Designing a minibinder against a bacterial CENP-V/GFA domain-containing protein

The starting design was a largely helical minibinder of 85 residues, for which modelling found no confident position on its target, a bacterial CENP-V/GFA domain-containing protein. All structures described here were computed, and every effect on binding was judged from a predicted interface, not measured.

Target sequence: MENNMQTIEENKARIWYIGQCHCANIKFEASATRNLTITLCNCGICFKSGHQELMVKEEHFKLHCGQEFLKPYRFGNCIADHTFCVVCGIMPFYRPRSHPTGYFSVNARCLDLNQAEHIEYVEFDGQNWEESIAAGKHKLTE

Starting design: GGGNLSPEEEREVRELLKRIIALARSRELSDREIYEKMMEIVAELLSKYSLKNIMKVARKIARELGLEDFMFYAYHLFAQYLESQ

1. G2S, in the binder's N-terminal loop, was expected to leave affinity essentially unchanged. The serine added a small polar side chain but made no consistent contact with the target, and the starting design was retained.

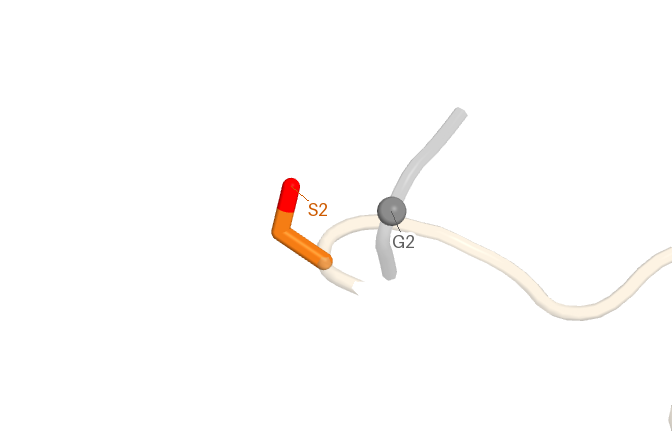
G2S, with no target residue near enough to draw; in the close-ups the old side chain is gray, the new one orange and target residues blue. In every panel, a dashed line is a polar contact in that particular model; the discussion ignores those that don't recur across predictions.

2. Y35N, in helix 2, was expected to enhance affinity. Where the tyrosine design had lacked a reliable pose, the asparagine rested against target H99 and P100. A compact side chain probably fitted beside this target loop more easily than an aromatic ring. This became the best design so far.

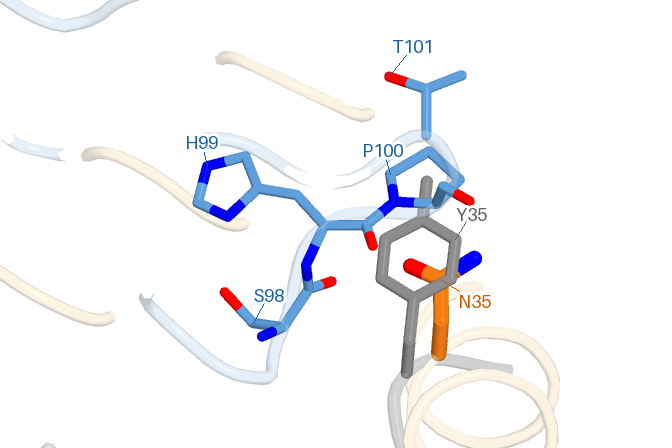
Y35N beside target S98, H99, P100 and T101.

3. The helix 3 mutation L65V was expected to reduce affinity. The leucine had only grazed target N77, and with valine the binder could no longer be placed with confidence. So marginal a contact hardly explains the result, although a β-branched residue may have suited the helix less well. L65 was kept.

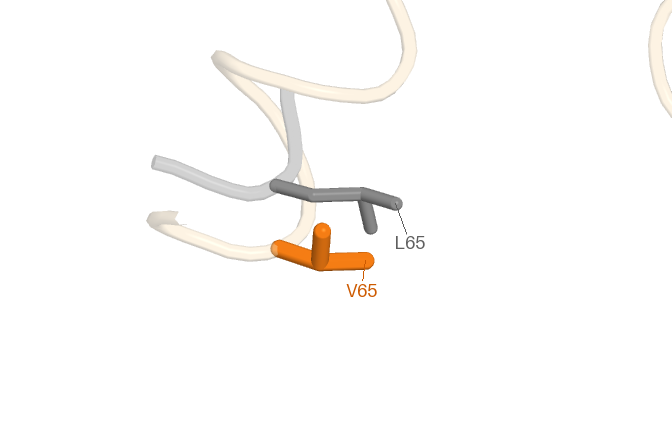
L65V, with no target residue close enough to be shown.

4. With I34Y, in helix 2, no appreciable change in affinity was expected. The isoleucine had made only glancing contact with target R97, whereas the tyrosine lay against R97 and P100 and hydrogen-bonded to the R97 backbone. Elsewhere, binder R27, Y73 and H76 gained contacts, but binder N35 left target H99 and binder Q80 left target Y103. Gains and losses may have cancelled, and the mutation was not adopted.

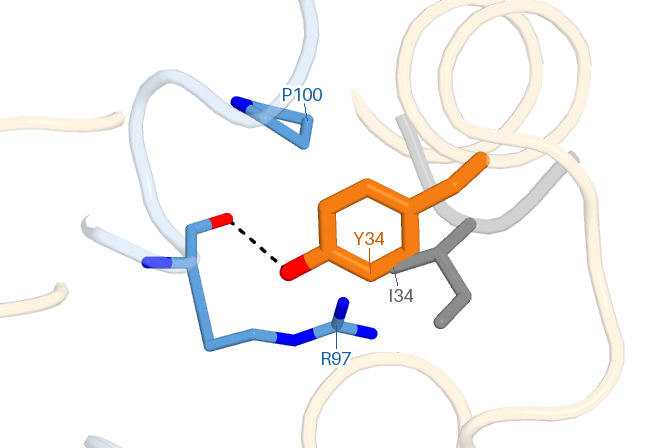
I34Y with target R97 and P100.

5. Y73F and Q80I, made together in helix 4, were expected to enhance affinity greatly. The phenylalanine kept the tyrosine's packing against target I79 and S98 and added R97. The isoleucine kept the glutamine's contacts with target H99 and Y103 and also reached L140. Binder D31 lost a salt bridge to target R95 but met T101, while binder E68 settled against target N77 and C78. Both mutations removed polar groups that are costly to bury, which plausibly suited this surface, but their contributions could not be separated. The pair was carried forward in the new best design so far.

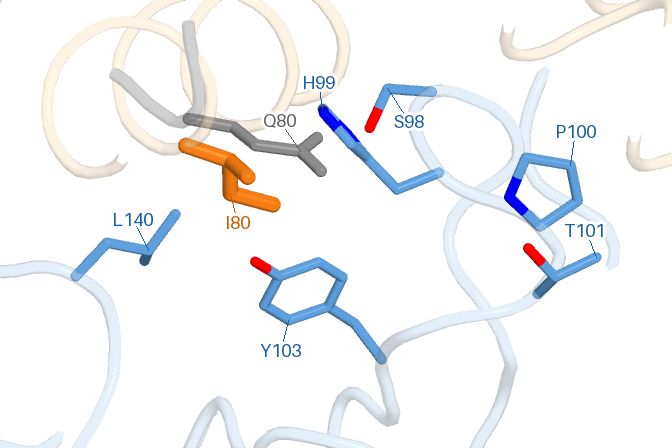
Q80I among target S98, H99, P100, T101, Y103 and L140.

6. A large reduction in affinity was expected from M55F, in binder helix 3. The methionine had lain against W129 and E130 of a target helix; the phenylalanine touched E130 and I133 but not W129. Binder L51 also lost target E130, and binder R59 lost its hydrogen bond to the backbone of target G126. The rigid ring apparently could not follow this surface as the flexible methionine did, and it was rejected.

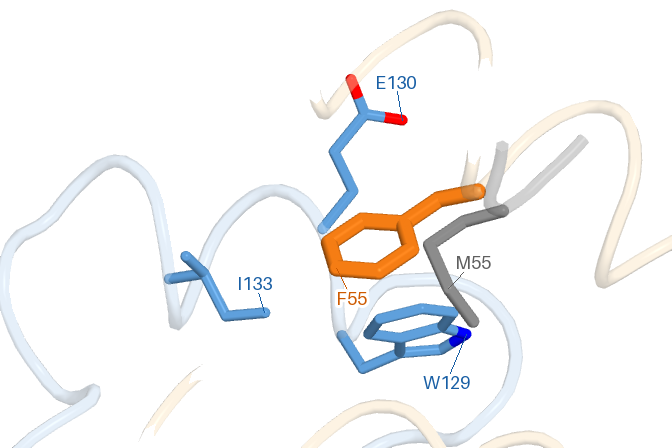
M55F against target W129, E130 and I133.

7. M39Q, in helix 2, was expected to enhance affinity. The methionine had packed against target H99, yet the glutamine had no persistent target contact. One helical turn away, however, binder N35 gained packing against target P100 and hydrogen bonds to T101, including its backbone. The benefit was therefore probably indirect, with helix 2 seated better on the target loop, and it came despite lost contacts from binder E68 to target I45 and from binder H76 to target L140. This became the best design so far.

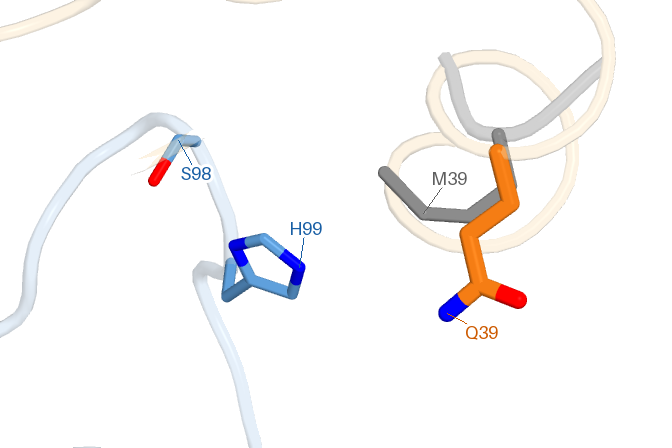
M39Q near target S98 and H99.

8. Restoring tyrosine in helix 2 with N35Y was expected to reduce affinity sharply. The asparagine had packed against target H99 and P100 and hydrogen-bonded to T101, whereas the tyrosine retained only H99. Farther away, binder E68 parted from target N77 and C78, and binder M71 from target F124. As in design 2, the short amide seemed the better match for this loop, and N35 stayed.

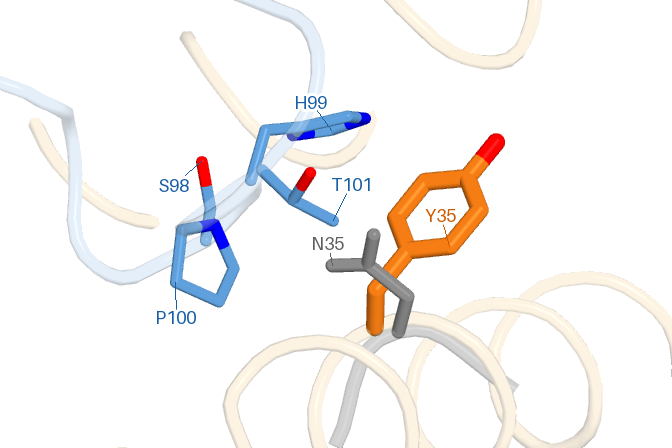
N35Y beside target S98, H99, P100 and T101.

9. For F73R combined with Y75W, both in helix 4, the expectation was a severe reduction in affinity. Binder F73 had covered target I79, R97 and S98. Binder Y75 had nestled among target F124, W129, I133, H138 and L140, with a hydrogen bond to H138. After the mutations, no dependable pose remained. A positive charge near target R97, or a larger ring lacking the tyrosine hydroxyl, could each have been responsible. Neither was kept.

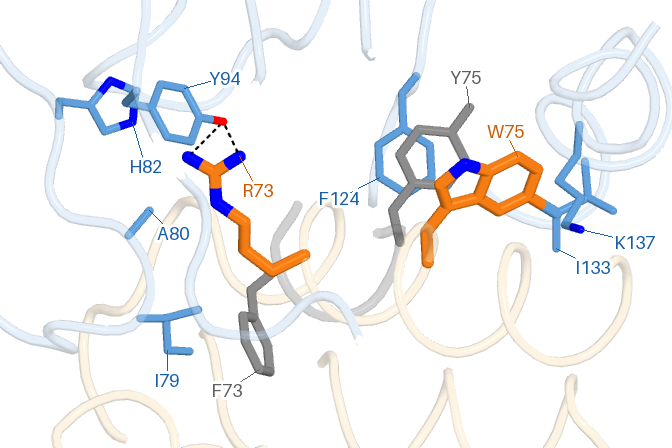
Y75W and F73R with target I79, A80, H82, Y94, F124, I133 and K137.

10. S26P, in the loop after helix 1, was expected to reduce affinity substantially. The serine backbone had hydrogen-bonded to target R97, which the proline only brushed. Neighbouring binder R25 also lost its hydrogen bond to the backbone of target G76. Proline restricts the backbone and has no amide hydrogen to donate, so it probably disturbed the way this loop met the target. The serine was retained.

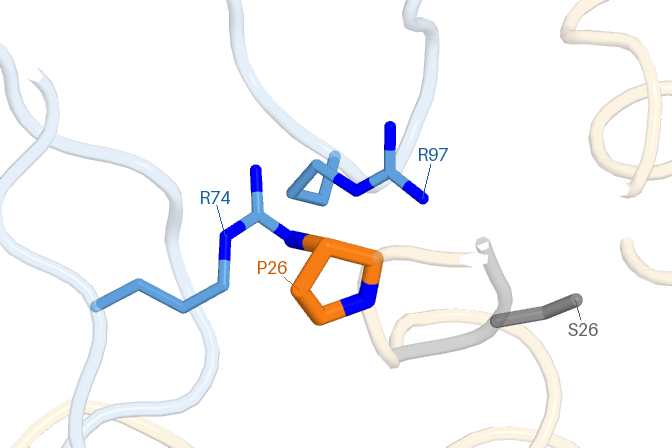
S26P near target R74 and R97, with the old binder laid onto the new pose.

11. The helix 4 pair H76R and I80Q was expected to reduce affinity markedly. The histidine had hydrogen-bonded to target E53 and packed against target E53, M55 and P96. The arginine exchanged this snug arrangement for a salt bridge to E53 and hydrogen bonds to target Y94 and S98. At binder position 80, isoleucine had touched target M55, H99, Y103 and L140, but glutamine reached only H99. The new polar interactions seemingly did not repay the lost packing, though neither mutation could be blamed alone. Both were discarded.

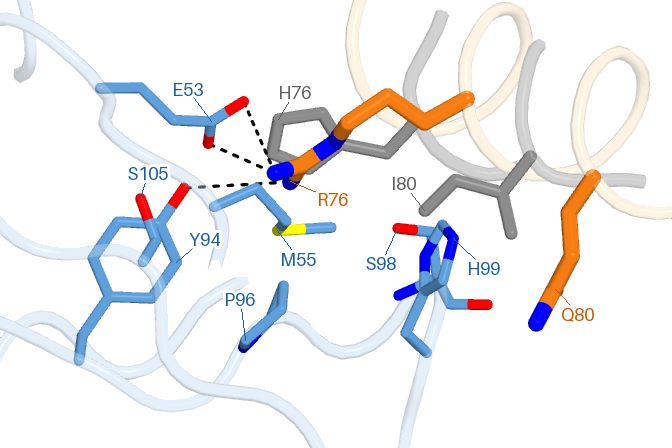
H76R and I80Q with target E53, M55, Y94, P96, S98, H99 and S105.

12. Affinity was expected to fall steeply with I34V, in helix 2. The isoleucine had rested on target P100, while the shorter valine met R97 instead. In helix 4, binder Y75 lost its packing and hydrogen bond with target H138, and binder H76 lost target P96. Position 34 may need enough length to reach P100, as the tyrosine tolerated in design 4 also had. I34 was kept.

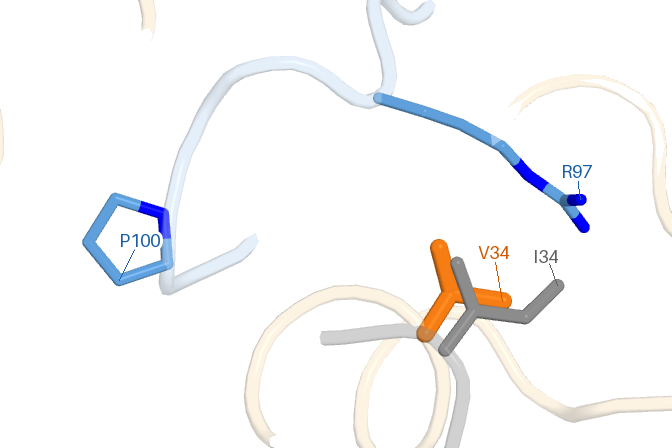
I34V with target R97 and P100.

13. A24Q in helix 1 and N35Q in helix 2 were together expected to reduce affinity considerably. Binder Q24 kept the alanine's backbone hydrogen bond to target R97, packed against I79 and R97, and added hydrogen bonds to S98 and the I79 backbone. Binder Q35 still touched target P100, but it bonded to the backbones of R97 and H99 instead of to T101. Binder D31 and I34 also lost target T101 and P100, respectively. The new hydrogen bonds may have come at the cost of the fit of helix 2, although the two mutations were not tested apart. Neither was adopted.

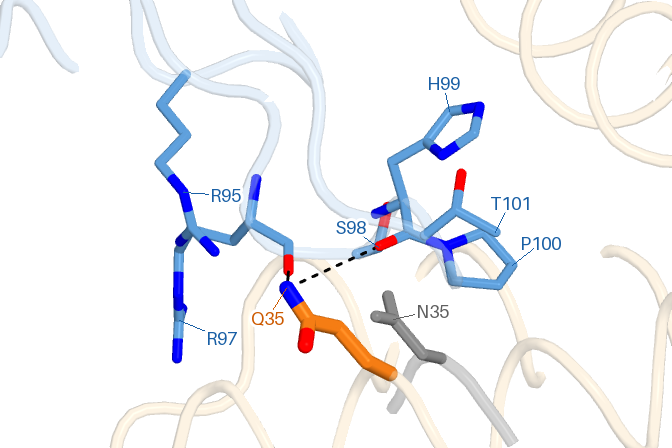
N35Q with target R95, R97, S98, H99, P100 and T101.

14. F73V, in helix 4, was expected to cause a large loss of affinity. The phenylalanine had spanned target I79, R97 and S98, whereas valine reached only I79. Binder I34 lost target P100, and binder Y75 lost target I133. Hydrophobicity alone was evidently insufficient, and the breadth of a ring seemed necessary to bridge these target loops. The phenylalanine remained.

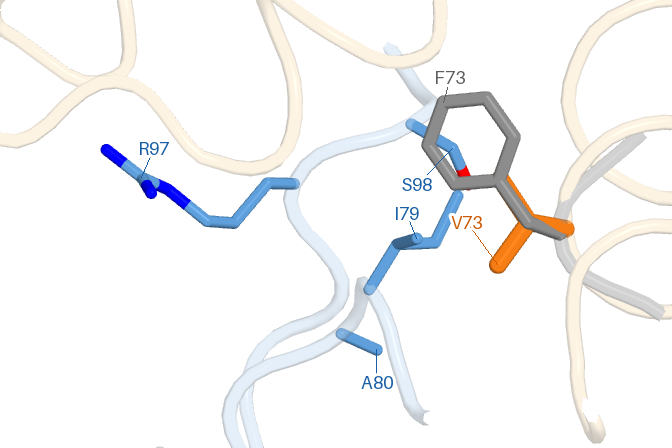
F73V among target I79, A80, R97 and S98.

15. D69Y, in the loop before helix 4, and I80S, within that helix, were jointly expected to reduce affinity drastically. The aspartate had packed against target C43, C78 and I79 and hydrogen-bonded to the backbones of I79 and A80. The isoleucine had filled the space among target M55, H99, Y103 and L140. With both replaced, the pose became uncertain. Tyrosine is a poor substitute for a small carboxylate that accepts backbone hydrogen bonds, and serine offers little nonpolar surface, so either could have contributed. The pair was rejected.

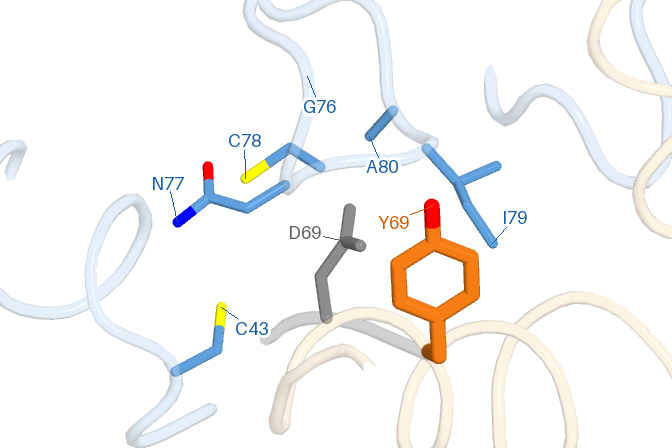
D69Y near target C43, G76, N77, C78, I79 and A80, with the variant laid onto the earlier design's pose.

16. Much lower affinity was expected for F72N, in helix 4. The phenylalanine had packed against target T39, C41, E53 and F124, while the asparagine touched only C43. Binder R25, D31 and N35 lost interactions as well. A small polar residue probably left this site underfilled and let the binder shift, and F72 was preserved.

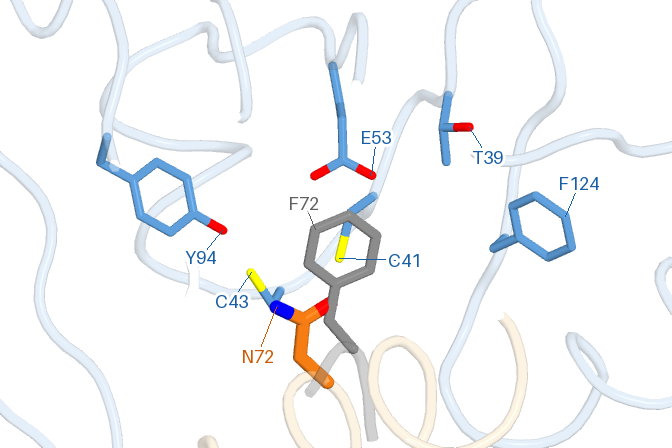
F72N with target T39, C41, C43, E53, Y94 and F124.

17. D31E in helix 2, paired with M71P at the start of helix 4, was expected to reduce affinity. Both positions kept their partners: target P100 and T101 for binder residue 31, and target F124 for binder residue 71. These contacts therefore did not explain the result. Elsewhere, binder N35 and E68 lost hydrogen bonds to the backbones of target T101 and N77, respectively, perhaps because the longer glutamate or the rigid proline altered the fit. Neither mutation was carried forward.

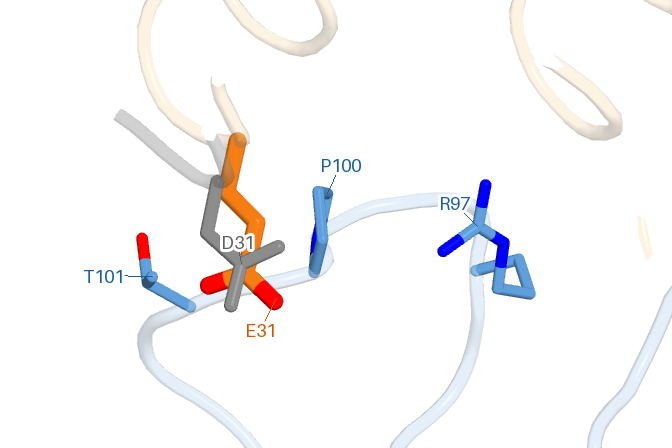
D31E beside target R97, P100 and T101.

The best design overall was design 7, which carried Y35N, M39Q, Y73F and Q80I. It had a confidently predicted interface and was expected to have far greater affinity than the starting design.

Final design: GGGNLSPEEEREVRELLKRIIALARSRELSDREINEKMQEIVAELLSKYSLKNIMKVARKIARELGLEDFMFFAYHLFAIYLESQ

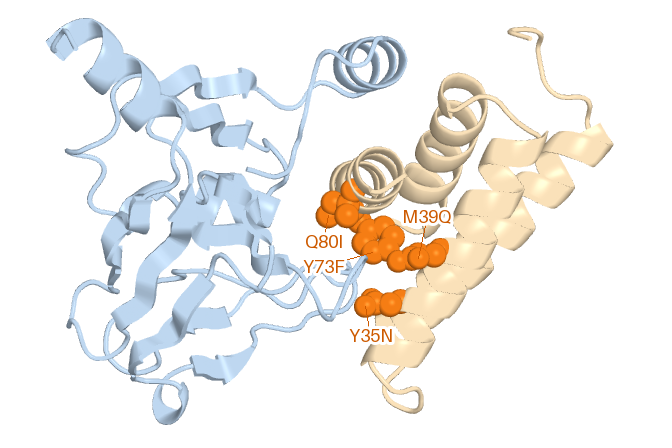
The final complex, with the target in pale blue, the binder in pale orange and side chains that differ from the start as orange spheres.

Taken together, the predictions favored an interface centred on binder helix 4. They favored aromatic rings at binder position 72, against target T39, C41, E53 and F124, and at position 73, across target I79, R97 and S98. The preferred design also placed Y75 by target W129, I133 and H138, H76 by target E53 and P96, and the nonpolar I80 by target Y103 and L140. Just before this helix, binder D69 bonded to the backbone of target I79 and A80. Positions 69, 75, 76 and 80 were changed only in pairs, so their individual requirements were less certain.

Around this core, the predictions favored a short amide at binder position 35 to bond with target T101, a side chain at 34 long enough to reach target P100, and glutamine over methionine at 39. They also preferred a flexible methionine at binder position 55 against target W129, and leucine over valine at 65. The changes to avoid were bulky rings at binder positions 35 and 55, proline at 26, small side chains at 72 and 73, and, more tentatively, trading close packing for additional polar contacts.